The binder covers a largely hydrophobic patch on phosphoribosylglycinamide formyltransferase 1, where the exposed face of a helix lies beside a loop, bordered by aromatic and charged side chains. The binder is a nanobody, and both chains are numbered sequentially. All structures and outcomes here are computed predictions, untested by experiment.

Target: MRILSPEFIKKFKNRILNIHPSILPAFPGLDAQRQAIESGASHSGCTVHFVDEGVDTGPILVQETVKIKNDDTEETLSKRILAKEHKAYPEAVRLIAEKKISVVGRKVKILS

Starting nanobody: EVQLVESGGGLVQAGGSLRLSCVASGIIIEDELMAWYRQPPGNERDWVATIYEDIILYADSVKGRFTVSRDNAKNTLYLQMNSLEPEDTATYYCWDFEYDIWGQGTLVTVSS

This is the structural model for those sequences.
Amino acid sequence: MRILSPEFIKKFKNRILNIHPSILPAFPGLDAQRQAIESGASHSGCTVHFVDEGVDTGPILVQETVKIKNDDTEETLSKRILAKEHKAYPEAVRLIAEKKISVVGRKVKILS
Amino acid sequence: EVQLVESGGGLVQAGGSLRLSCVASGIIIEDELMAWYRQPPGNERDWVATIYEDIILYADSVKGRFTVSRDNAKNTLYLQMNSLEPEDTATYYCWDFEYDIWGQGTLVTVSS
Repeated sequence: MRILSPEFIKKFKNRILNIHPSILPAFPGLDAQRQAIESGASHSGCTVHFVDEGVDTGPILVQETVKIKNDDTEETLSKRILAKEHKAYPEAVRLIAEKKISVVGRKVKILS
Repeated sequence: EVQLVESGGGLVQAGGSLRLSCVASGIIIEDELMAWYRQPPGNERDWVATIYEDIILYADSVKGRFTVSRDNAKNTLYLQMNSLEPEDTATYYCWDFEYDIWGQGTLVTVSS
């Protein structure tokens, strides 16, 4: 696990990726799947975003949604979200590689 | 200072193979989003392949013929190019996303 100092994050603004197992800004931080189940929400998912100084607050590149089933546990929801992560993360990397990302303020704009 | 240095280019006949190397200094490439691009004579620089963690992506034009890999002990990114075609003729560049830095390029010429 790489420890990211505030100086490192600032130097590499909008150049550090993370994937989080929720539809940000909902359910940030630890135990996102438990938060989603306990909230009674009907949906969750995953978000690929740039890292900034906050917890899961940086500009969003890609999101994918899943339904939360009435009988879901943290484990079953996590597996369903993980399947979507395998789609979302490569998509975000592809957009970067193809030079299709522009960050304006806190919004990511996908270029043609 | 961060540097990327490509090597391994040259003249090869159609159907042949080459392996390109990109030696990095001043950064550790193990966790970096890195890519190969190529610039055909008189044309713009085109994306070829990307590696980031366990994500590996290829442009459609090279899929099945080219393989990107890295050797973390040597801090080196590789591009194995098989079944080369004249349209693969270009200067090949490696790139690191985080630092937004390019190598000087290595010329590949594929003769018919």

At the start, binder Leu33 in CDR1 and Thr50, Tyr52, Ile55 and Leu57 in CDR2 cover the helix from target Tyr89 to Ala97. CDR3 reaches target Phe8, Phe12, Arg15, Phe50 and Ile96. Each design makes swaps in the current lead, the best nanobody so far, and is compared with it.

## Design 1

What does p.Asp31Asn + p.Glu98Pro do to the starting nanobody?

Prediction: It is expected to be a stronger binder, and becomes the current lead. In CDR3, Glu98 forms a salt bridge with target Arg2, touches Phe8 and Phe12, and makes a backbone hydrogen bond to Arg15. Proline keeps only the Phe12 contact, and CDR1 position 31 has no steady contact either way, so the contacts do not explain the gain.

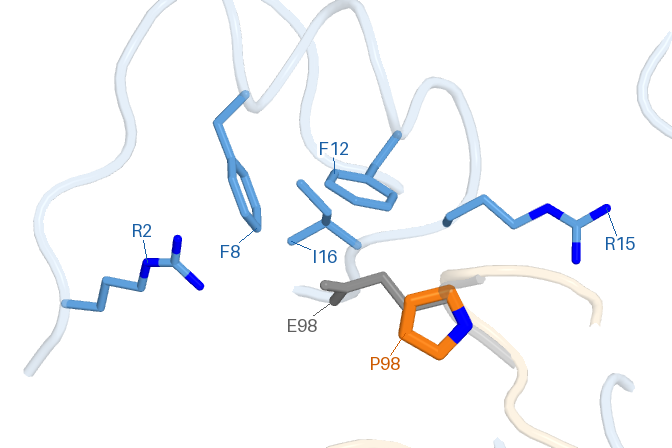
The p.Glu98Pro swap, old side chain gray and new orange, with target residues including Arg2, Phe8, Phe12 and Arg15 in blue. Each close-up shows one of several predicted models, with close polar atoms joined by dashes; the text counts only contacts that most of the models share.

## Design 2

How does p.Leu33Gln + p.Ile55Val fare?

Prediction: This design is predicted to bind far worse, and cannot be placed reliably on the target. Binder Leu33 rests on target Val93 and Ile96, and binder Ile55 on Tyr89, Pro90 and Val93. A polar amide and a shorter side chain plausibly cover this greasy helix poorly, though their effects cannot be separated.

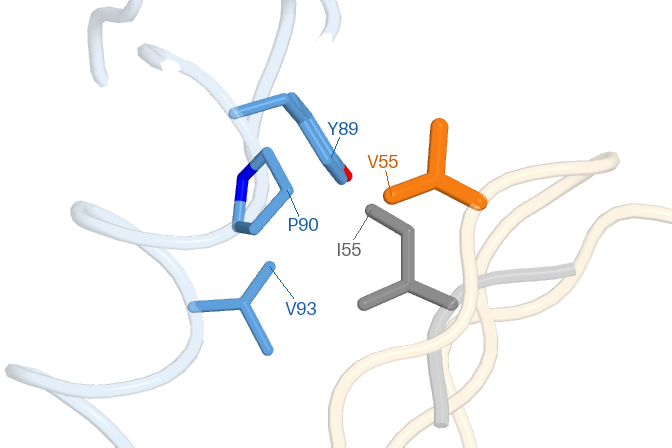
The p.Ile55Val swap beside target Tyr89, Pro90 and Val93.

## Design 3

What follows from p.Tyr52Trp + p.Phe97Tyr?

Prediction: The pair is predicted to weaken binding greatly, leaving no dependable binding arrangement. Binder Tyr52 lies against target Leu17, Tyr89 and Val93 and hydrogen-bonds to Tyr89, while binder Phe97 sits among target Arg15, Phe50 and Ile96. Both replacements are aromatic, but a larger ring system or an added hydroxyl may not fit.

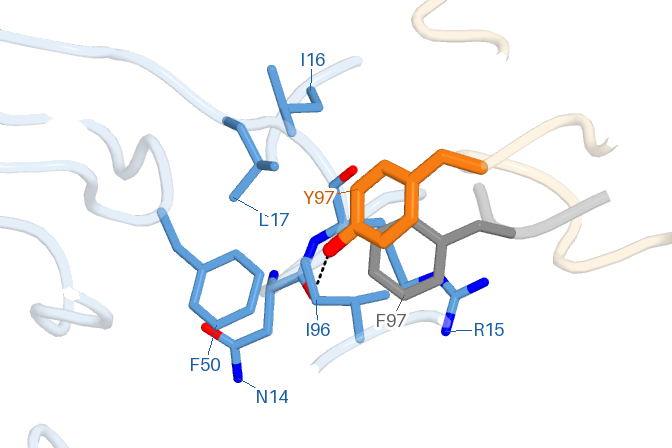
The p.Phe97Tyr swap among target Arg15, Leu17, Phe50 and Ile96.

## Design 4

What about p.Tyr52Met + p.Pro98Asp?

Prediction: A much weaker binder is expected, with its placement uncertain. Methionine lacks the ring and hydroxyl that binder Tyr52 offers target Tyr89, and aspartate puts a charge where proline meets target Phe12. Either could contribute.

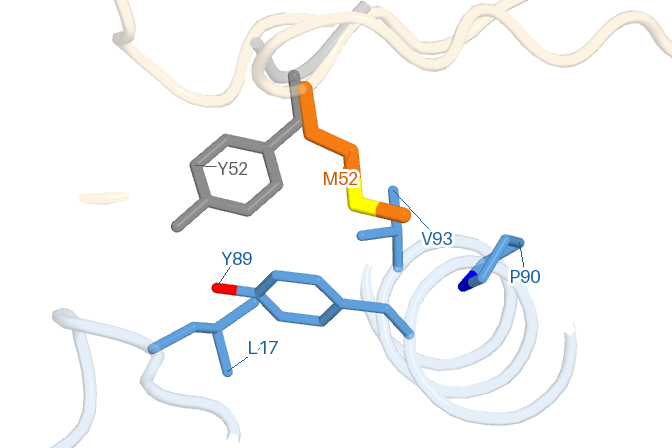
The p.Tyr52Met swap, overlaid on the earlier design's pose, near target Leu17, Tyr89 and Val93.

## Design 5

How does p.Glu53Gln + p.Leu57Glu affect binding?

Prediction: Binding is predicted to weaken sharply. Binder position 53 grazes target Tyr89 before and after. Binder Leu57 lies against target Val93 and Arg94, whereas glutamate only brushes Pro90 and Arg94, and binder Trp95 loses target Ile96. Nonpolar coverage seems more useful here than a charge complementary to Arg94.

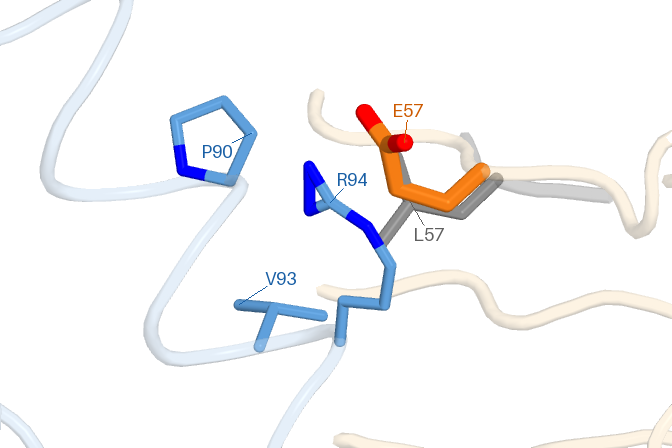
The p.Leu57Glu swap beside target Pro90, Val93 and Arg94.

## Design 6

What happens with p.Glu53Lys + p.Ile55Val?

Prediction: The nanobody is predicted to bind worse. Lysine reverses the charge at binder position 53 but still only skims target Tyr89. Valine, a carbon shorter than isoleucine, keeps target Pro90 and Val93 but no longer reaches Tyr89. Either change might account for the loss.

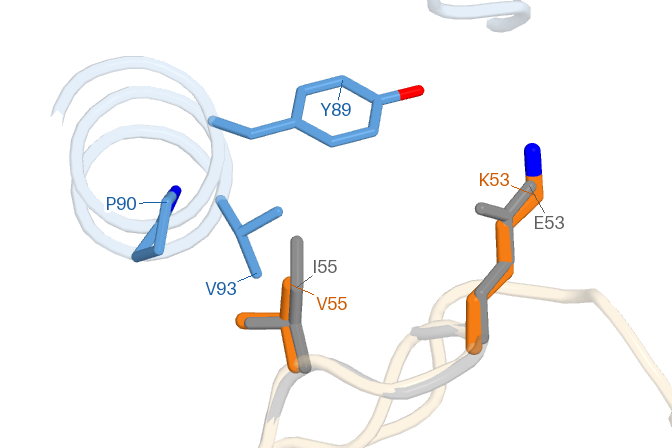
The swaps p.Glu53Lys + p.Ile55Val near target Tyr89, Pro90 and Val93.

## Design 7

How does p.Ile55Val + p.Pro98Lys compare?

Prediction: It is predicted to bind about as well as the current lead, which stays. Binder Val55 again misses target Tyr89, while Lys98 retains proline's contact with target Phe12. Valine may cost little, or lysine may offset its cost.

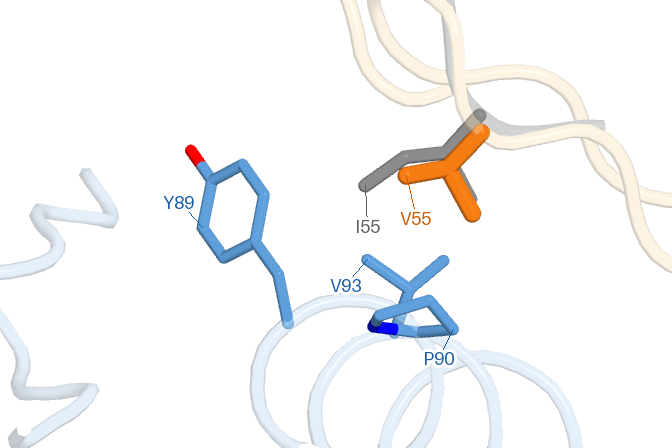
The p.Ile55Val swap against target Tyr89, Pro90 and Val93.

## Design 8

What is the effect of p.Leu33Phe + p.Phe97His?

Prediction: This is expected to be a far weaker binder. Binder Phe33 still covers target Val93 and Ile96. Binder His97 adds a hydrogen bond to the backbone of target Arg15 but loses Phe50, and binder Trp95 parts from target Ile96. The smaller, more polar ring may fill this hydrophobic site poorly, or extra bulk at 33 may disturb its neighbours.

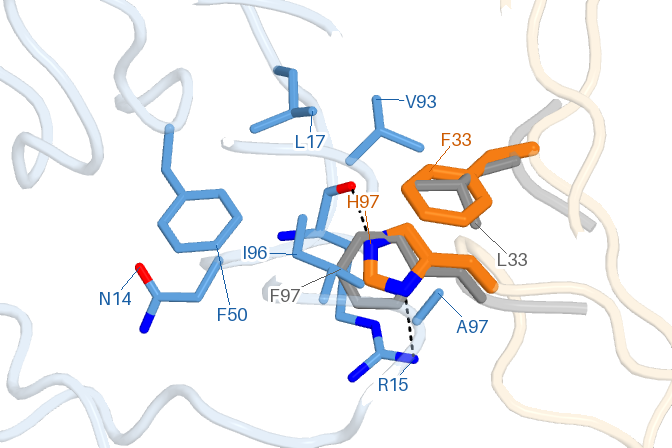
The swaps p.Leu33Phe + p.Phe97His among target Arg15, Phe50, Val93 and Ile96.

## Design 9

What comes of p.Glu53Leu + p.Ile55Val?

Prediction: Together they are predicted to weaken binding greatly. Binder Leu53 finds no steady partner, Val55 falls short of target Tyr89, and binder Tyr52 loses its hydrogen bond to that residue. Only position 53 differs from design 6, suggesting that leucine unsettles CDR2 more than lysine does alongside Val55.

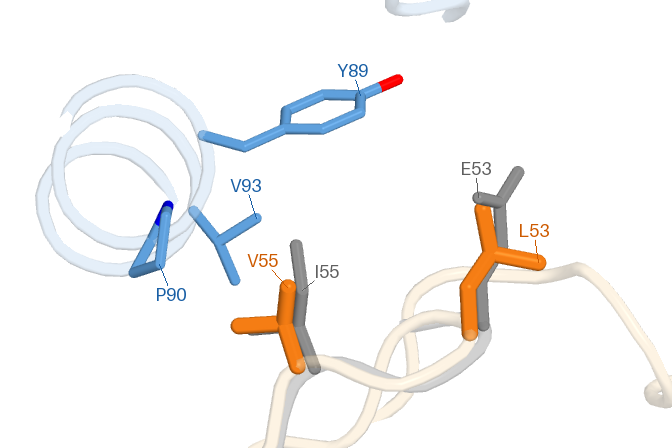
The swaps p.Glu53Leu + p.Ile55Val beside target Tyr89, Pro90 and Val93.

## Design 10

How does the nanobody respond to p.Glu53Val + p.Asp100Trp?

Prediction: It is predicted to bind worse. In CDR3, tryptophan still lies against target Arg15 but cannot replace aspartate's salt bridge, a plausible cost. The backbone hydrogen bond to Arg15 shifts from binder Phe97 to Pro98, framework Trp102 loses target Lys99, and binder Val53 makes no lasting contact.

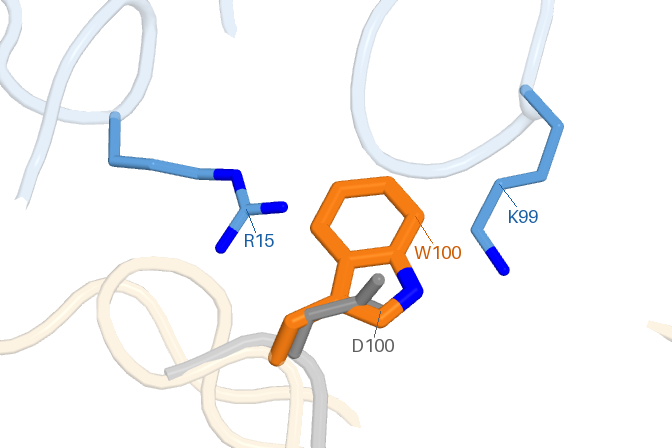
The p.Asp100Trp swap with target Arg15 and Lys99.

## Design 11

What does p.Ile28Asn + p.Pro98Arg change?

Prediction: The pair is predicted to strengthen binding, and both swaps enter the current lead. Binder Arg98 reaches target Phe8 as well as Phe12, perhaps because its long chain and flat, cationic tip suit aromatic rings. CDR1 position 28 has no steady contact before or after, but may contribute indirectly.

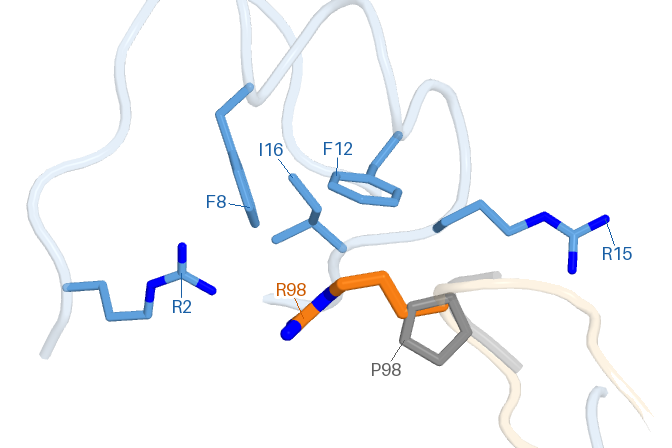
The p.Pro98Arg swap near target Arg2, Phe8, Phe12 and Arg15.

## Design 12

How does p.Ile55Val + p.Arg98Phe turn out?

Prediction: A far weaker binder is expected. Binder Phe98 keeps target Phe8 and Phe12 and adds Arg15 and Ile16. However, binder Val55 loses target Tyr89, and binder Trp95 loses target Ile96. The new ring may gain its contacts at the expense of the fit along the helix.

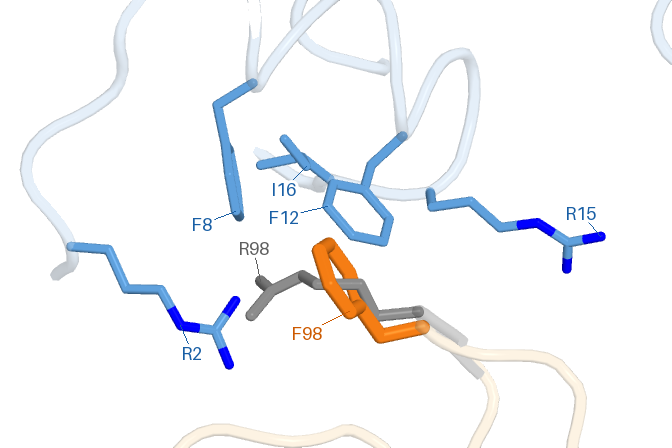
The p.Arg98Phe swap among target Phe8, Phe12, Arg15 and Ile16.

## Design 13

What results from p.Ile55Met + p.Trp95Thr?

Prediction: The design is predicted to bind much worse, and no trustworthy complex emerges. In CDR3, the broad ring of Trp95 spans target Ile96 and Lys99, which small threonine probably cannot do. Flexible methionine may also sit less snugly on the helix than branched isoleucine.

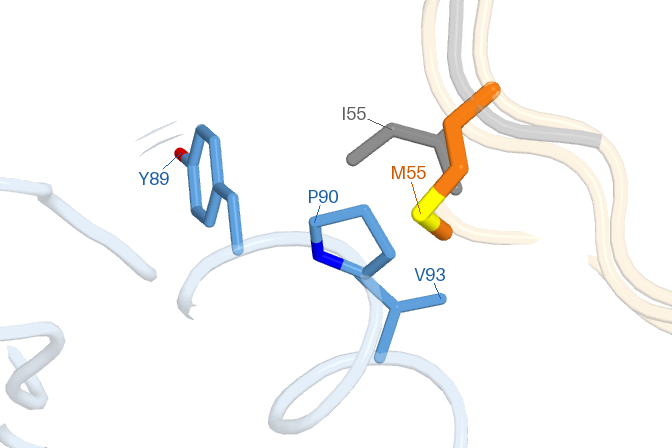
The p.Ile55Met swap, overlaid on the earlier design's pose, beside target Tyr89, Pro90 and Val93.

## Design 14

Where does p.Glu53Pro + p.Tyr99Asn leave binding?

Prediction: Binding is predicted to be about unchanged, and the current lead is kept. Binder Pro53 gives up a faint contact with target Tyr89. In CDR3, Asn99 only grazes target Phe12, where tyrosine rests against it. Neither original side chain appears essential.

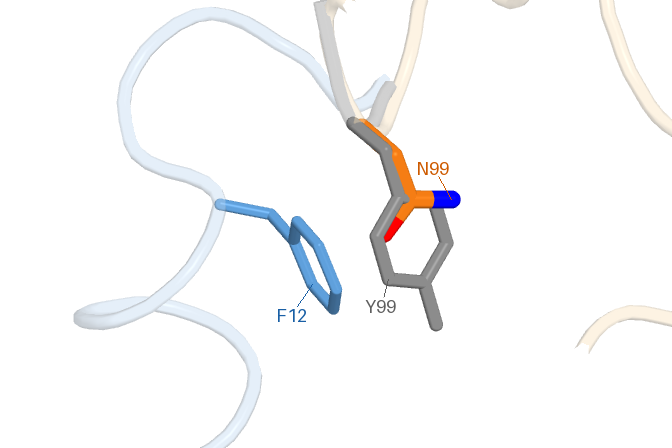
The p.Tyr99Asn swap next to target Phe12.

## Design 15

What if the swaps are p.Arg98Phe + p.Tyr99Gly?

Prediction: They are predicted to weaken binding severely, leaving the nanobody's position unresolved. Binder Arg98 and Tyr99 both contact target Phe12. Glycine removes a side chain and may loosen CDR3, while phenylalanine, also present in design 12, replaces a flexible cation with a rigid ring.

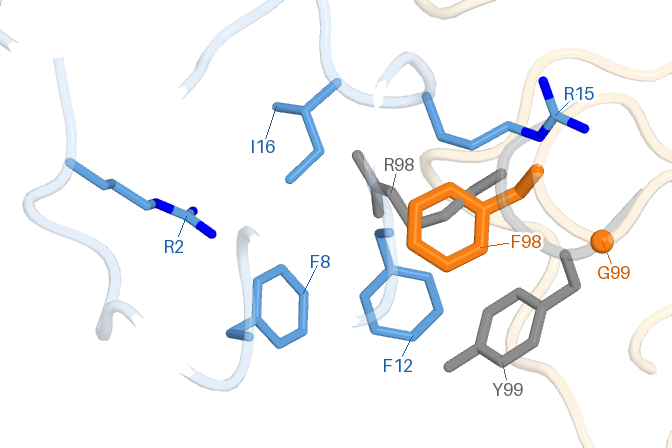
The swaps p.Arg98Phe + p.Tyr99Gly near target Phe8, Phe12 and Arg15.

## Design 16

How does p.Ile55Thr + p.Phe97Tyr perform?

Prediction: It is expected to be a much weaker binder. Smaller, polar Thr55 in the binder retains only target Pro90. Binder Tyr97 gains a hydrogen bond to the backbone of target Asn14 but loses Phe50. Binder Tyr52 also loses its hydrogen bond to target Tyr89, and binder Trp95 its contact with Ile96. The new bond apparently cannot repay these losses.

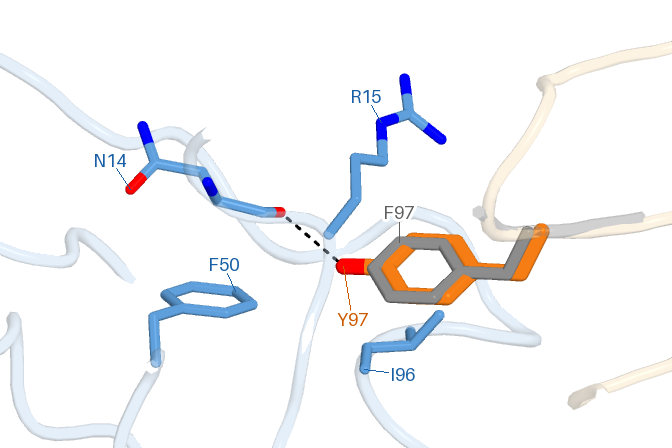
The p.Phe97Tyr swap among target Asn14, Arg15, Phe50 and Ile96.

## What does this target want from a binder?

The best overall is design 11, which carries p.Ile28Asn + p.Asp31Asn + p.Glu98Arg relative to the start and is predicted to bind far better than it, with a confidently modelled interface.

Final nanobody: EVQLVESGGGLVQAGGSLRLSCVASGINIENELMAWYRQPPGNERDWVATIYEDIILYADSVKGRFTVSRDNAKNTLYLQMNSLEPEDTATYYCWDFRYDIWGQGTLVTVSS

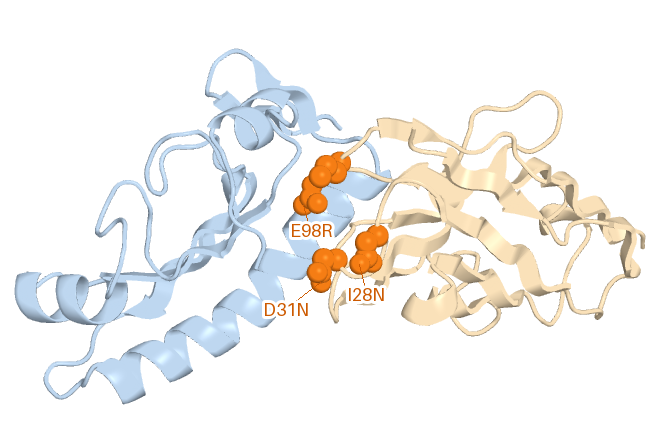
The whole final complex, target pale blue and binder pale orange, with side chains that differ from the start as orange spheres.

The predictions favor aliphatic side chains at binder positions 33, 55 and 57 around target Val93, with binder Tyr52 hydrogen-bonding to target Tyr89. In CDR3, they favor Trp95 against target Ile96 and Lys99, Phe97 against target Phe50, Arg98 along target Phe8 and Phe12, and Asp100 paired with target Arg15. Binder Tyr37, Trp47, Thr50 and Trp102 cover the helix's end but are never varied.

Binder positions 53 and 99 tolerate some substitutions. Because swaps come in pairs, individual preferences remain inferences, but the predictions argue against polar replacements over the helix, phenylalanine at binder position 98, and trading hydrophobic fit at position 97 for an extra hydrogen bond.